The site on this target, the antitoxin component of a putative toxin-antitoxin system from Selenomonas, poses a problem of mixed chemistry. Its helices and adjoining loops present hydrophobic side chains among amides, carboxylates and exposed backbone, so a binder has to cover greasy surface without stranding polar groups. The structures and binding effects described here all come from calculation, not experiment.

Target sequence: MIVSEKDAQILQIIVKHCDEIIEISRLFGKSKKEFIENYAYHSSCSMLIQTIGEVVKKISSDFLEKVPGIPWKDIKKMRNLFAHDYDHSLDFEIVWDTIEQNIPILREVCAHILKENNYEIIRVKSLKFPK

Starting nanobody: QVQLQESGGGLVQPGGSLRLSCAASGFTSGINVLSWVRQAPGEGREWVSSIIVEFNIKWYADSVKGRFTIARDNVKNTLYLLMDSLKSDDTAVYYCAKRSFSMLKRTEIYWGQGTQVTVSS

In silico complex, binder last:
């Protein structure tokens, strides 16, 4: 079994949220300093990361076993890391590195699987700041 | 232990071709990302191309699309960068880099020592 339609729909949502994070980073100039200092930037990206964690919980175990290289367990837990910063283990520099280094990779893997199964990706609109 | 060693650099005329190699060992389980990154004199490092080894997924900087090809030989554990239609702007030290994929965890990036590519008339 390659990919069910239900799992494909979840992958489409993951790709969409990855593309939204990438577009937000483009809008703010892909600046680490701006990410750390700008609440709109890091809060919007953090919300999308947590949403990715929530939708991954819905993926079938059969699919997850076929793609063992992605840390699905850690992805599922991402919401808890933001909500429970009891030991200050979550560092926004690590979140920044995840956004810049790993979100594009997650996007490319999910998009590749969708293409191999003849599913389209959900298009994300380009953003602009109002004047 | 991750080890990266580049080779294949040299002097070439504009429009010429080169093949860079990176002998890479010490891969971890999971997803491994190999990249070519270049640094021109007096400039910062510029990402050129990456490959996700386990899926053979490749992507390129806009500046090199259609001219450069990243490839990997799984038997020899060697990463290649095939460079065609070289321009003077491609003059740089080319580095091979490797990292594991993770989410909200510290990752390490390993670098080779670099190989010089010079494009001049």

Numbering runs sequentially along each chain, not by an antibody scheme. At the start, the nanobody's CDR1 meets the target's loop at Gly69 and Ile70, CDR2 lies along the helix carrying Ile105, Val109 and His112, and CDR3 reaches across the target's Asn102 toward Met78 and Leu81.

## Step 1: position 31

Methionine in place of the binder's Ile31 leaves predicted binding about the same. It keeps isoleucine's contacts with the target's Gly69 and Ile70, reaches Val109 and adds a backbone hydrogen bond to Gly69. These additions bring no evident benefit, and isoleucine stays.

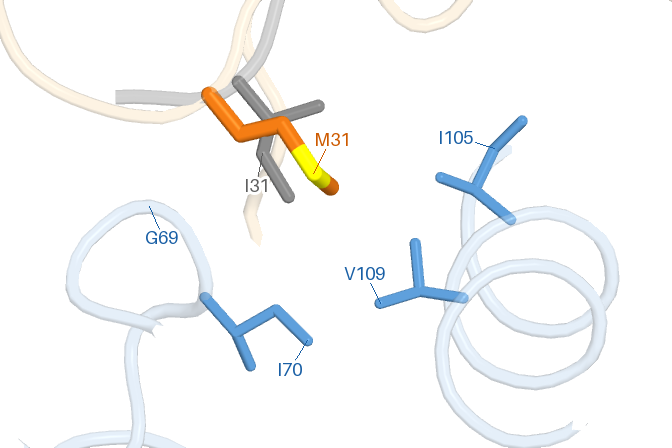
Methionine (orange) in place of Ile31 (gray), with the target's Gly69, Ile70, Ile105 and Val109 in blue. Throughout, dashed lines are the polar contacts of just the one model drawn; some don't hold up in repeat predictions, and the text doesn't count them.

## Step 2: positions 31 and 104

Serine in place of Ile31, with tryptophan in place of Leu104, is expected to hurt. Serine hydrogen-bonds to the target's Gly69 backbone but gives up Ile70. Tryptophan keeps leucine's target partners, Met78, Leu81, Val95 and Thr98, and adds Phe82, but the backbone hydrogen bond to Thr98 disappears. Either mutation could be responsible.

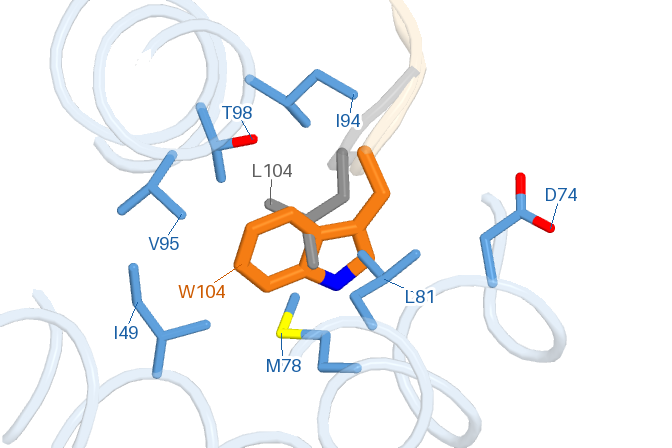
Tryptophan in place of Leu104, with the target's Met78, Leu81, Val95 and Thr98.

## Step 3: positions 52 and 104

With methionine in place of Ile52 and phenylalanine in place of Leu104, computed binding goes down. Methionine extends from the target's Ile105 to Val109, while the binder's Trp59 leaves Ile105. Phenylalanine trades the target's Val95 for Ile49 and preserves the bond to Thr98. The cost cannot be divided between the two.

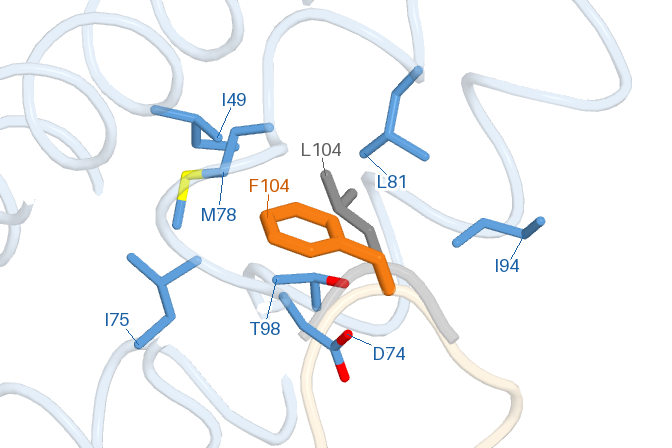
Phenylalanine in place of Leu104, with the target's Ile49, Met78, Leu81 and Thr98.

## Step 4: position 101

Asparagine in place of Phe101 makes predicted binding weaker. The ring sits among the target's Ile70, Pro71, Asn102, Ile105 and Leu106, whereas the amide offers only a hydrogen bond to the Gly69 backbone. Further along CDR3, Leu104 loses its bond to the target's Thr98, and Lys105 its salt bridge to Asp74. Hydrophobic filling here probably helps seat the whole loop.

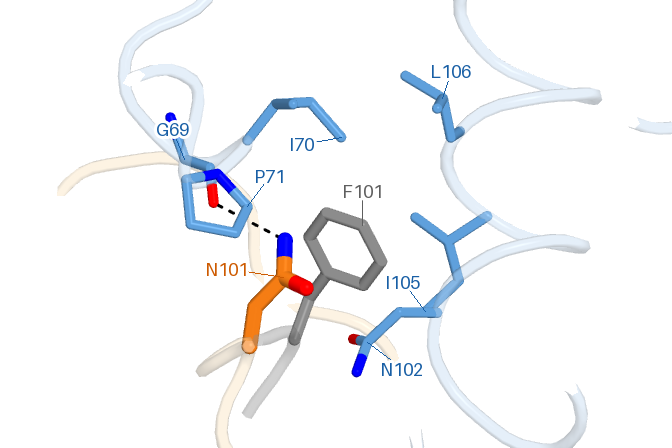
Asparagine in place of Phe101, with the target's Gly69, Ile70, Pro71 and Ile105.

## Step 5: position 57

Histidine in place of Ile57 makes little difference to computed binding. Isoleucine lies against the target's Glu108, Val109 and His112; histidine keeps only Glu108, but hydrogen-bonds to it. The polar gain may offset the lost packing, and the mutation is not kept.

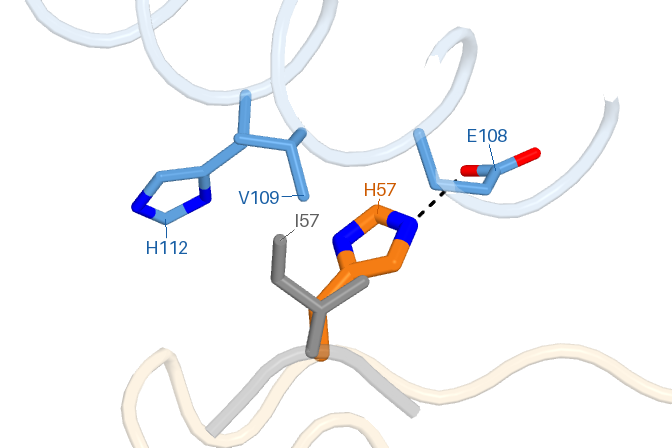
Histidine in place of Ile57, with the target's Glu108, Val109 and His112.

## Step 6: position 57

Tryptophan in place of Ile57 is disfavored by the calculation. The indole exchanges the target's Glu108 for Ile113, while the binder's Ile52 and Phe55 come away from the target's Ile105 and Val109, respectively. Its bulk may keep its CDR2 neighbors from settling on the helix.

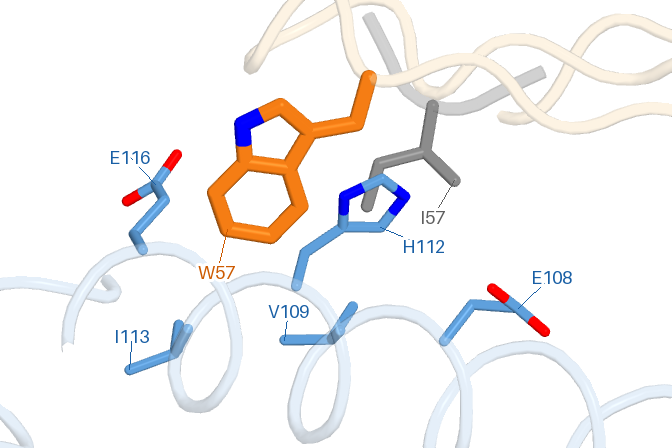
Tryptophan in place of Ile57, with the target's Glu108, Val109, His112 and Ile113.

## Step 7: position 101

With leucine in place of Phe101, predicted binding is stronger. Leucine no longer reaches the target's Leu106 but retains Ile70, Pro71, Asn102 and Ile105, and the binder's Ile52 gains contact with Val109. A smaller hydrophobe seems to fit more comfortably between loop and helix. This becomes the best design so far.

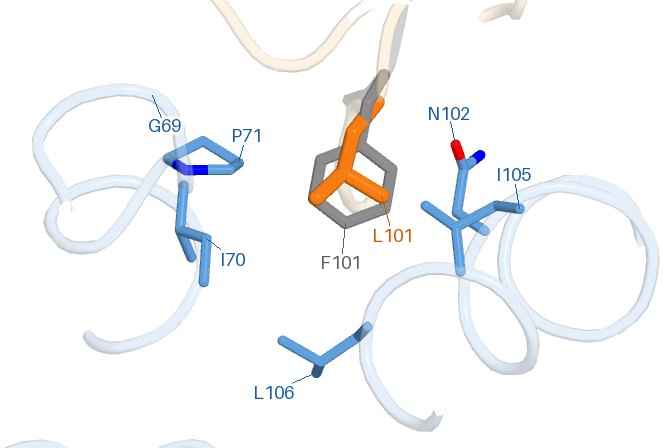
Leucine in place of Phe101, with the target's Ile70, Pro71, Asn102 and Ile105.

## Step 8: position 55

Histidine in place of Phe55 sends computed binding sharply down. In the best design so far, the phenyl ring covers the target's Val67, Val109, His112 and Ile113. Histidine merely grazes this largely hydrophobic patch, probably because it is smaller and more polar.

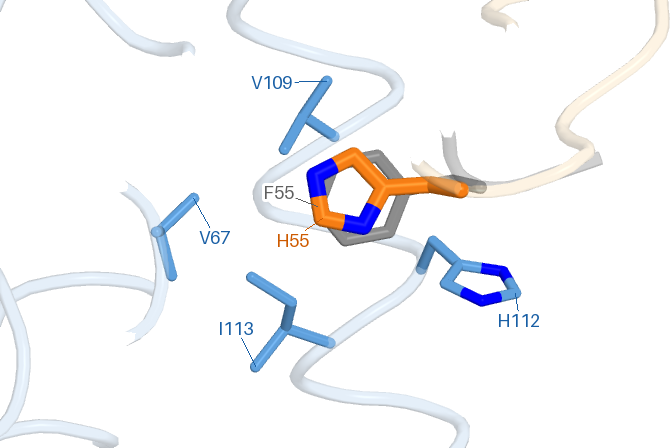
Histidine in place of Phe55, with the target's Val67, Val109, His112 and Ile113.

## Step 9: position 99

Asparagine in place of Arg99 leaves predicted binding essentially unchanged. Arginine hydrogen-bonds to the target's Gln101 backbone and to Asn102, while asparagine only brushes Ile105. Those bonds may be dispensable, or offset by new contacts from the binder's Met103 and Leu104 to the target's Asp74. Arginine stays.

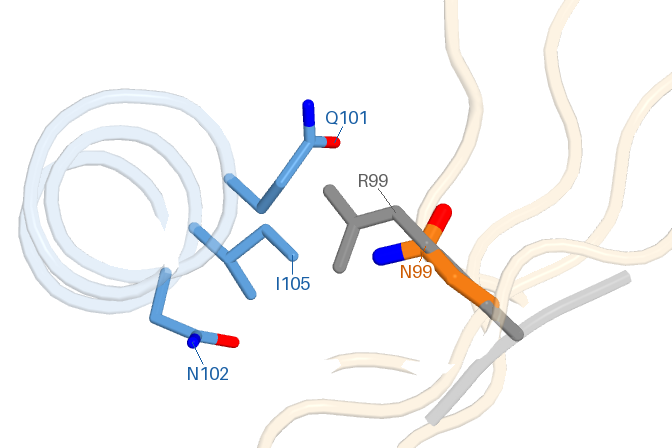
Asparagine in place of Arg99, with the target's Gln101, Asn102 and Ile105.

## Step 10: position 102

Glycine in place of Ser102 is expected to give a weaker binder. Both residues make the same backbone hydrogen bond to the target's Asn102, so the contacts do not explain it. Glycine may make CDR3 more flexible and costlier to order.

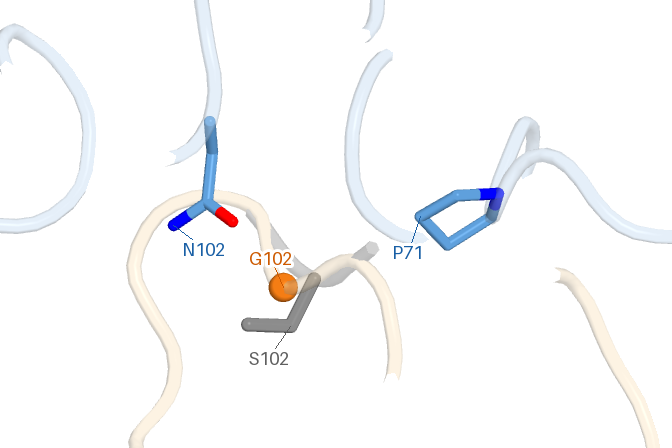
Glycine in place of Ser102, with the target's Pro71 and Asn102.

## Step 11: positions 99 and 101

Leucine in place of Arg99, together with isoleucine in place of Leu101, is strongly disfavored by the calculation. Leu99 loses arginine's hydrogen bonds and hardly meets the target. Ile101, branched nearer the backbone, loses the target's Ile70. Both may contribute.

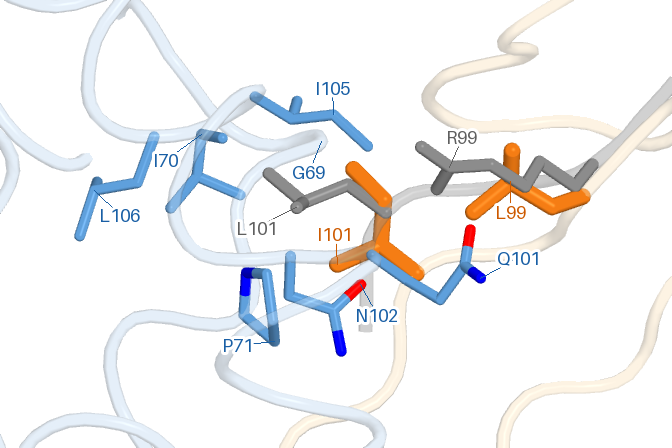
Leucine in place of Arg99 and isoleucine in place of Leu101, with the target's Ile70, Gln101, Asn102 and Ile105.

## Step 12: position 31

With arginine in place of Ile31, predicted binding is much weaker. Arginine keeps the target's Gly69 but not Ile70, and the binder's Ile52 and Phe55 both lose Val109. A long, charged side chain here appears to unsettle packing beyond CDR1.

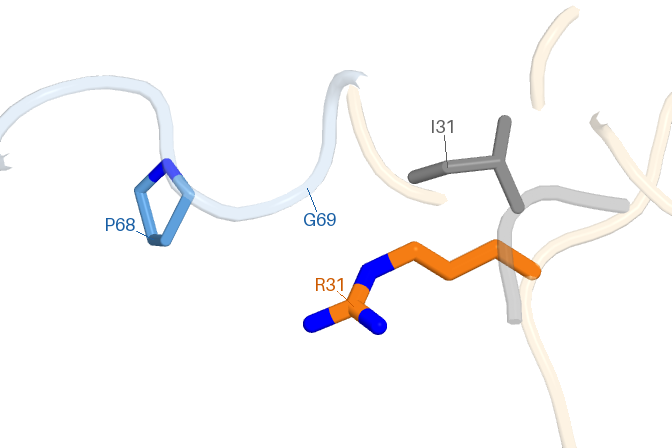
Arginine in place of Ile31, with the old binder laid onto the new pose beside the target's Pro68 and Gly69.

## Step 13: positions 55 and 102

Methionine in place of Phe55 and phenylalanine in place of Ser102 are together expected to hurt badly. Methionine holds the target's Val67 and Val109 but abandons His112 and Ile113, while Phe102 keeps the backbone bond to Asn102. New salt bridges from the binder's Arg106 to the target's Glu93 and Asp97 do not compensate. Reduced coverage at position 55 is a plausible cause, though neither mutation is isolated.

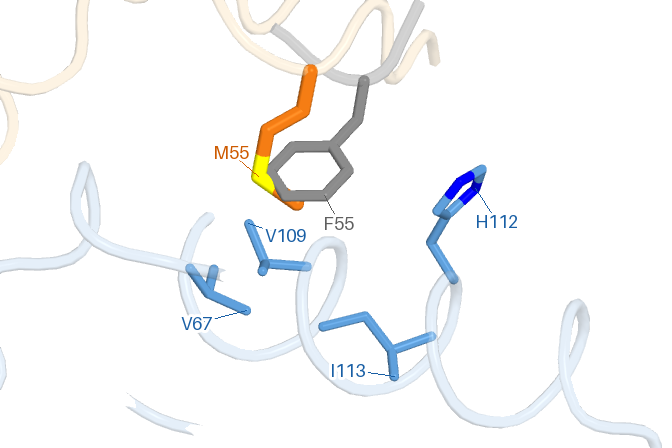
Methionine in place of Phe55, with the target's Val67, Val109, His112 and Ile113.

## Step 14: position 52

Methionine in place of Ile52, this time alone, brings computed binding down. Both side chains touch the target's Ile105 and Val109, so local contacts say little, although the binder's Met103 loses the target's Pro71. The stiffer isoleucine may cost less to immobilize.

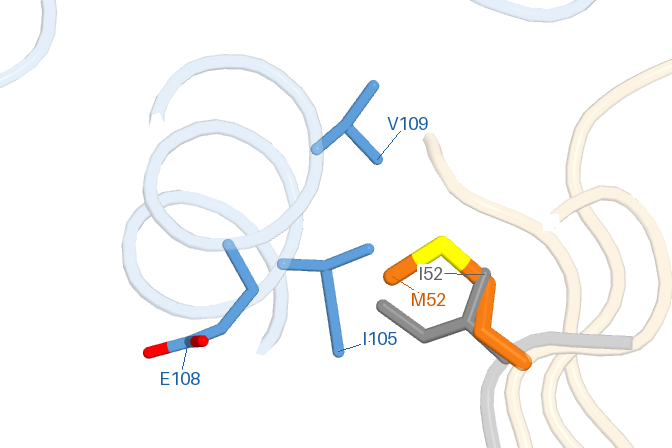
Methionine in place of Ile52, with the target's Ile105, Glu108 and Val109.

## Step 15: position 30

Asparagine in place of Gly30 is favored by the calculation. Like glycine, it only skims the target's loop, but the neighboring Ile31 now forms a backbone hydrogen bond with the target's Gly69, even as Arg99 loses its bond to Asn102. Replacing glycine may steady CDR1. The mutation is carried forward.

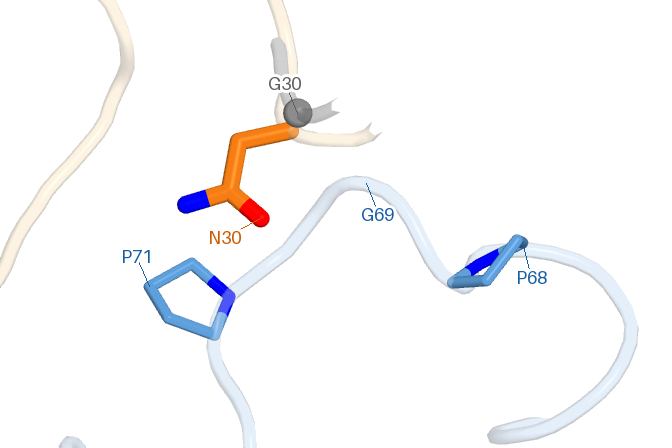
Asparagine in place of Gly30, with the target's Pro68, Gly69 and Pro71.

## Step 16: positions 33 and 102

With isoleucine in place of both Val33 and Ser102, computed binding goes up. Position 33 still rests on the target's Ile105, position 102 still bonds through its backbone to Asn102, and the binder's Arg99 regains packing against Gln101. Such similar contacts leave the gain largely unexplained, and neither mutation can take sole credit. Both enter the best design so far.

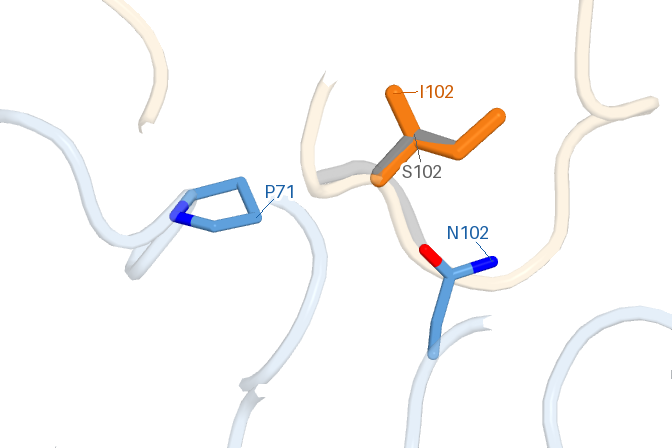
Isoleucine in place of Ser102, with the target's Pro71 and Asn102.

## Step 17: position 103

Isoleucine in place of Met103 is expected neither to help nor to hurt. It keeps the target's Ile75 and Met78 and exchanges Asn102 and Leu106 for Pro71, Asp74 and Thr98. This surface apparently accepts either hydrophobic shape, and methionine stays.

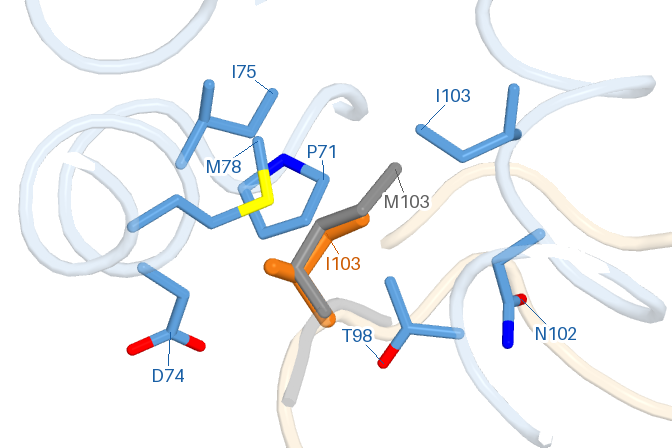
Isoleucine in place of Met103, with the target's Pro71, Asp74, Ile75, Met78 and Thr98.

## Step 18: position 99

Isoleucine in place of Arg99 makes predicted binding far weaker. The hydrogen bond to the target's Gln101 backbone goes, leaving glancing contact with Gln101 and Ile105, and the binder's Thr107 loses a hydrogen bond to Asp97. Since asparagine is tolerated in step 9, polarity may matter more here than arginine's particular bonds.

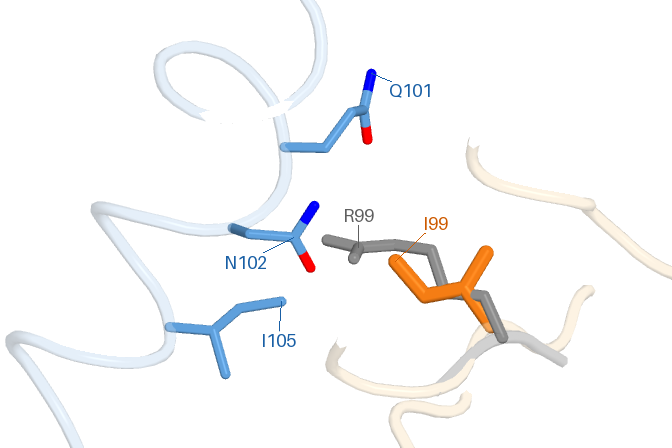
Isoleucine in place of Arg99, with the target's Gln101, Asn102 and Ile105.

## What the target wants

The best design overall comes from step 16 and carries Asn30, Ile33, Leu101 and Ile102. Its interface is confidently modelled, and its predicted binding is far stronger than that of the starting nanobody.

Final sequence: QVQLQESGGGLVQPGGSLRLSCAASGFTSNINILSWVRQAPGEGREWVSSIIVEFNIKWYADSVKGRFTIARDNVKNTLYLLMDSLKSDDTAVYYCAKRSLIMLKRTEIYWGQGTQVTVSS

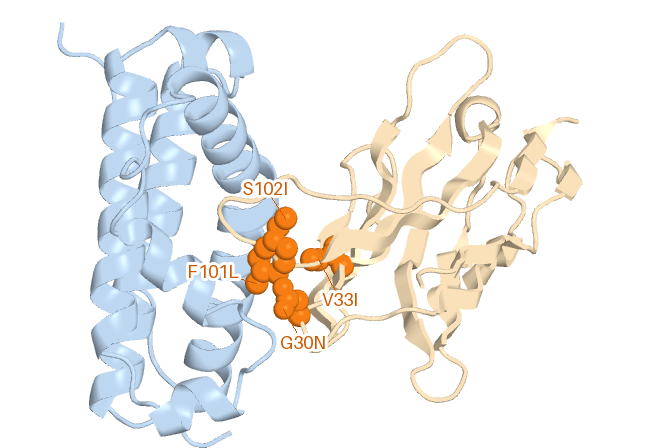
The final complex, with the target pale blue, the binder pale orange and the side chains that differ from the start as orange spheres.

The predictions favor a hydrophobic interface built from side chains of the right size. In CDR3, that means leucine at 101 between the target's Ile70 and Ile105, methionine or isoleucine at 103, and leucine at 104 against the target's Met78 and Leu81. In CDR2, it means phenylalanine at 55 over the target's Val109 patch, isoleucine at 52 and a medium-sized residue at 57. In CDR1, isoleucine or methionine suits 31, and asparagine is preferred to glycine at 30. Isoleucines at 33 and 102 are favored as a pair.

Around this core, position 99 does best with a polar side chain. The binder's backbone at 31, 102 and 104 bonds to the target's Gly69, Asn102 and Thr98, respectively, while its Lys105 pairs with Asp74 and its Thr107 bonds to Asp97 and Asn102.

The calculations argue against arginine at 31, methionine at 52, histidine at 55, tryptophan at 57, an aliphatic residue at 99, asparagine at 101 and glycine at 102. Aromatic residues at 104 are also suspect, though they appear only alongside other mutations.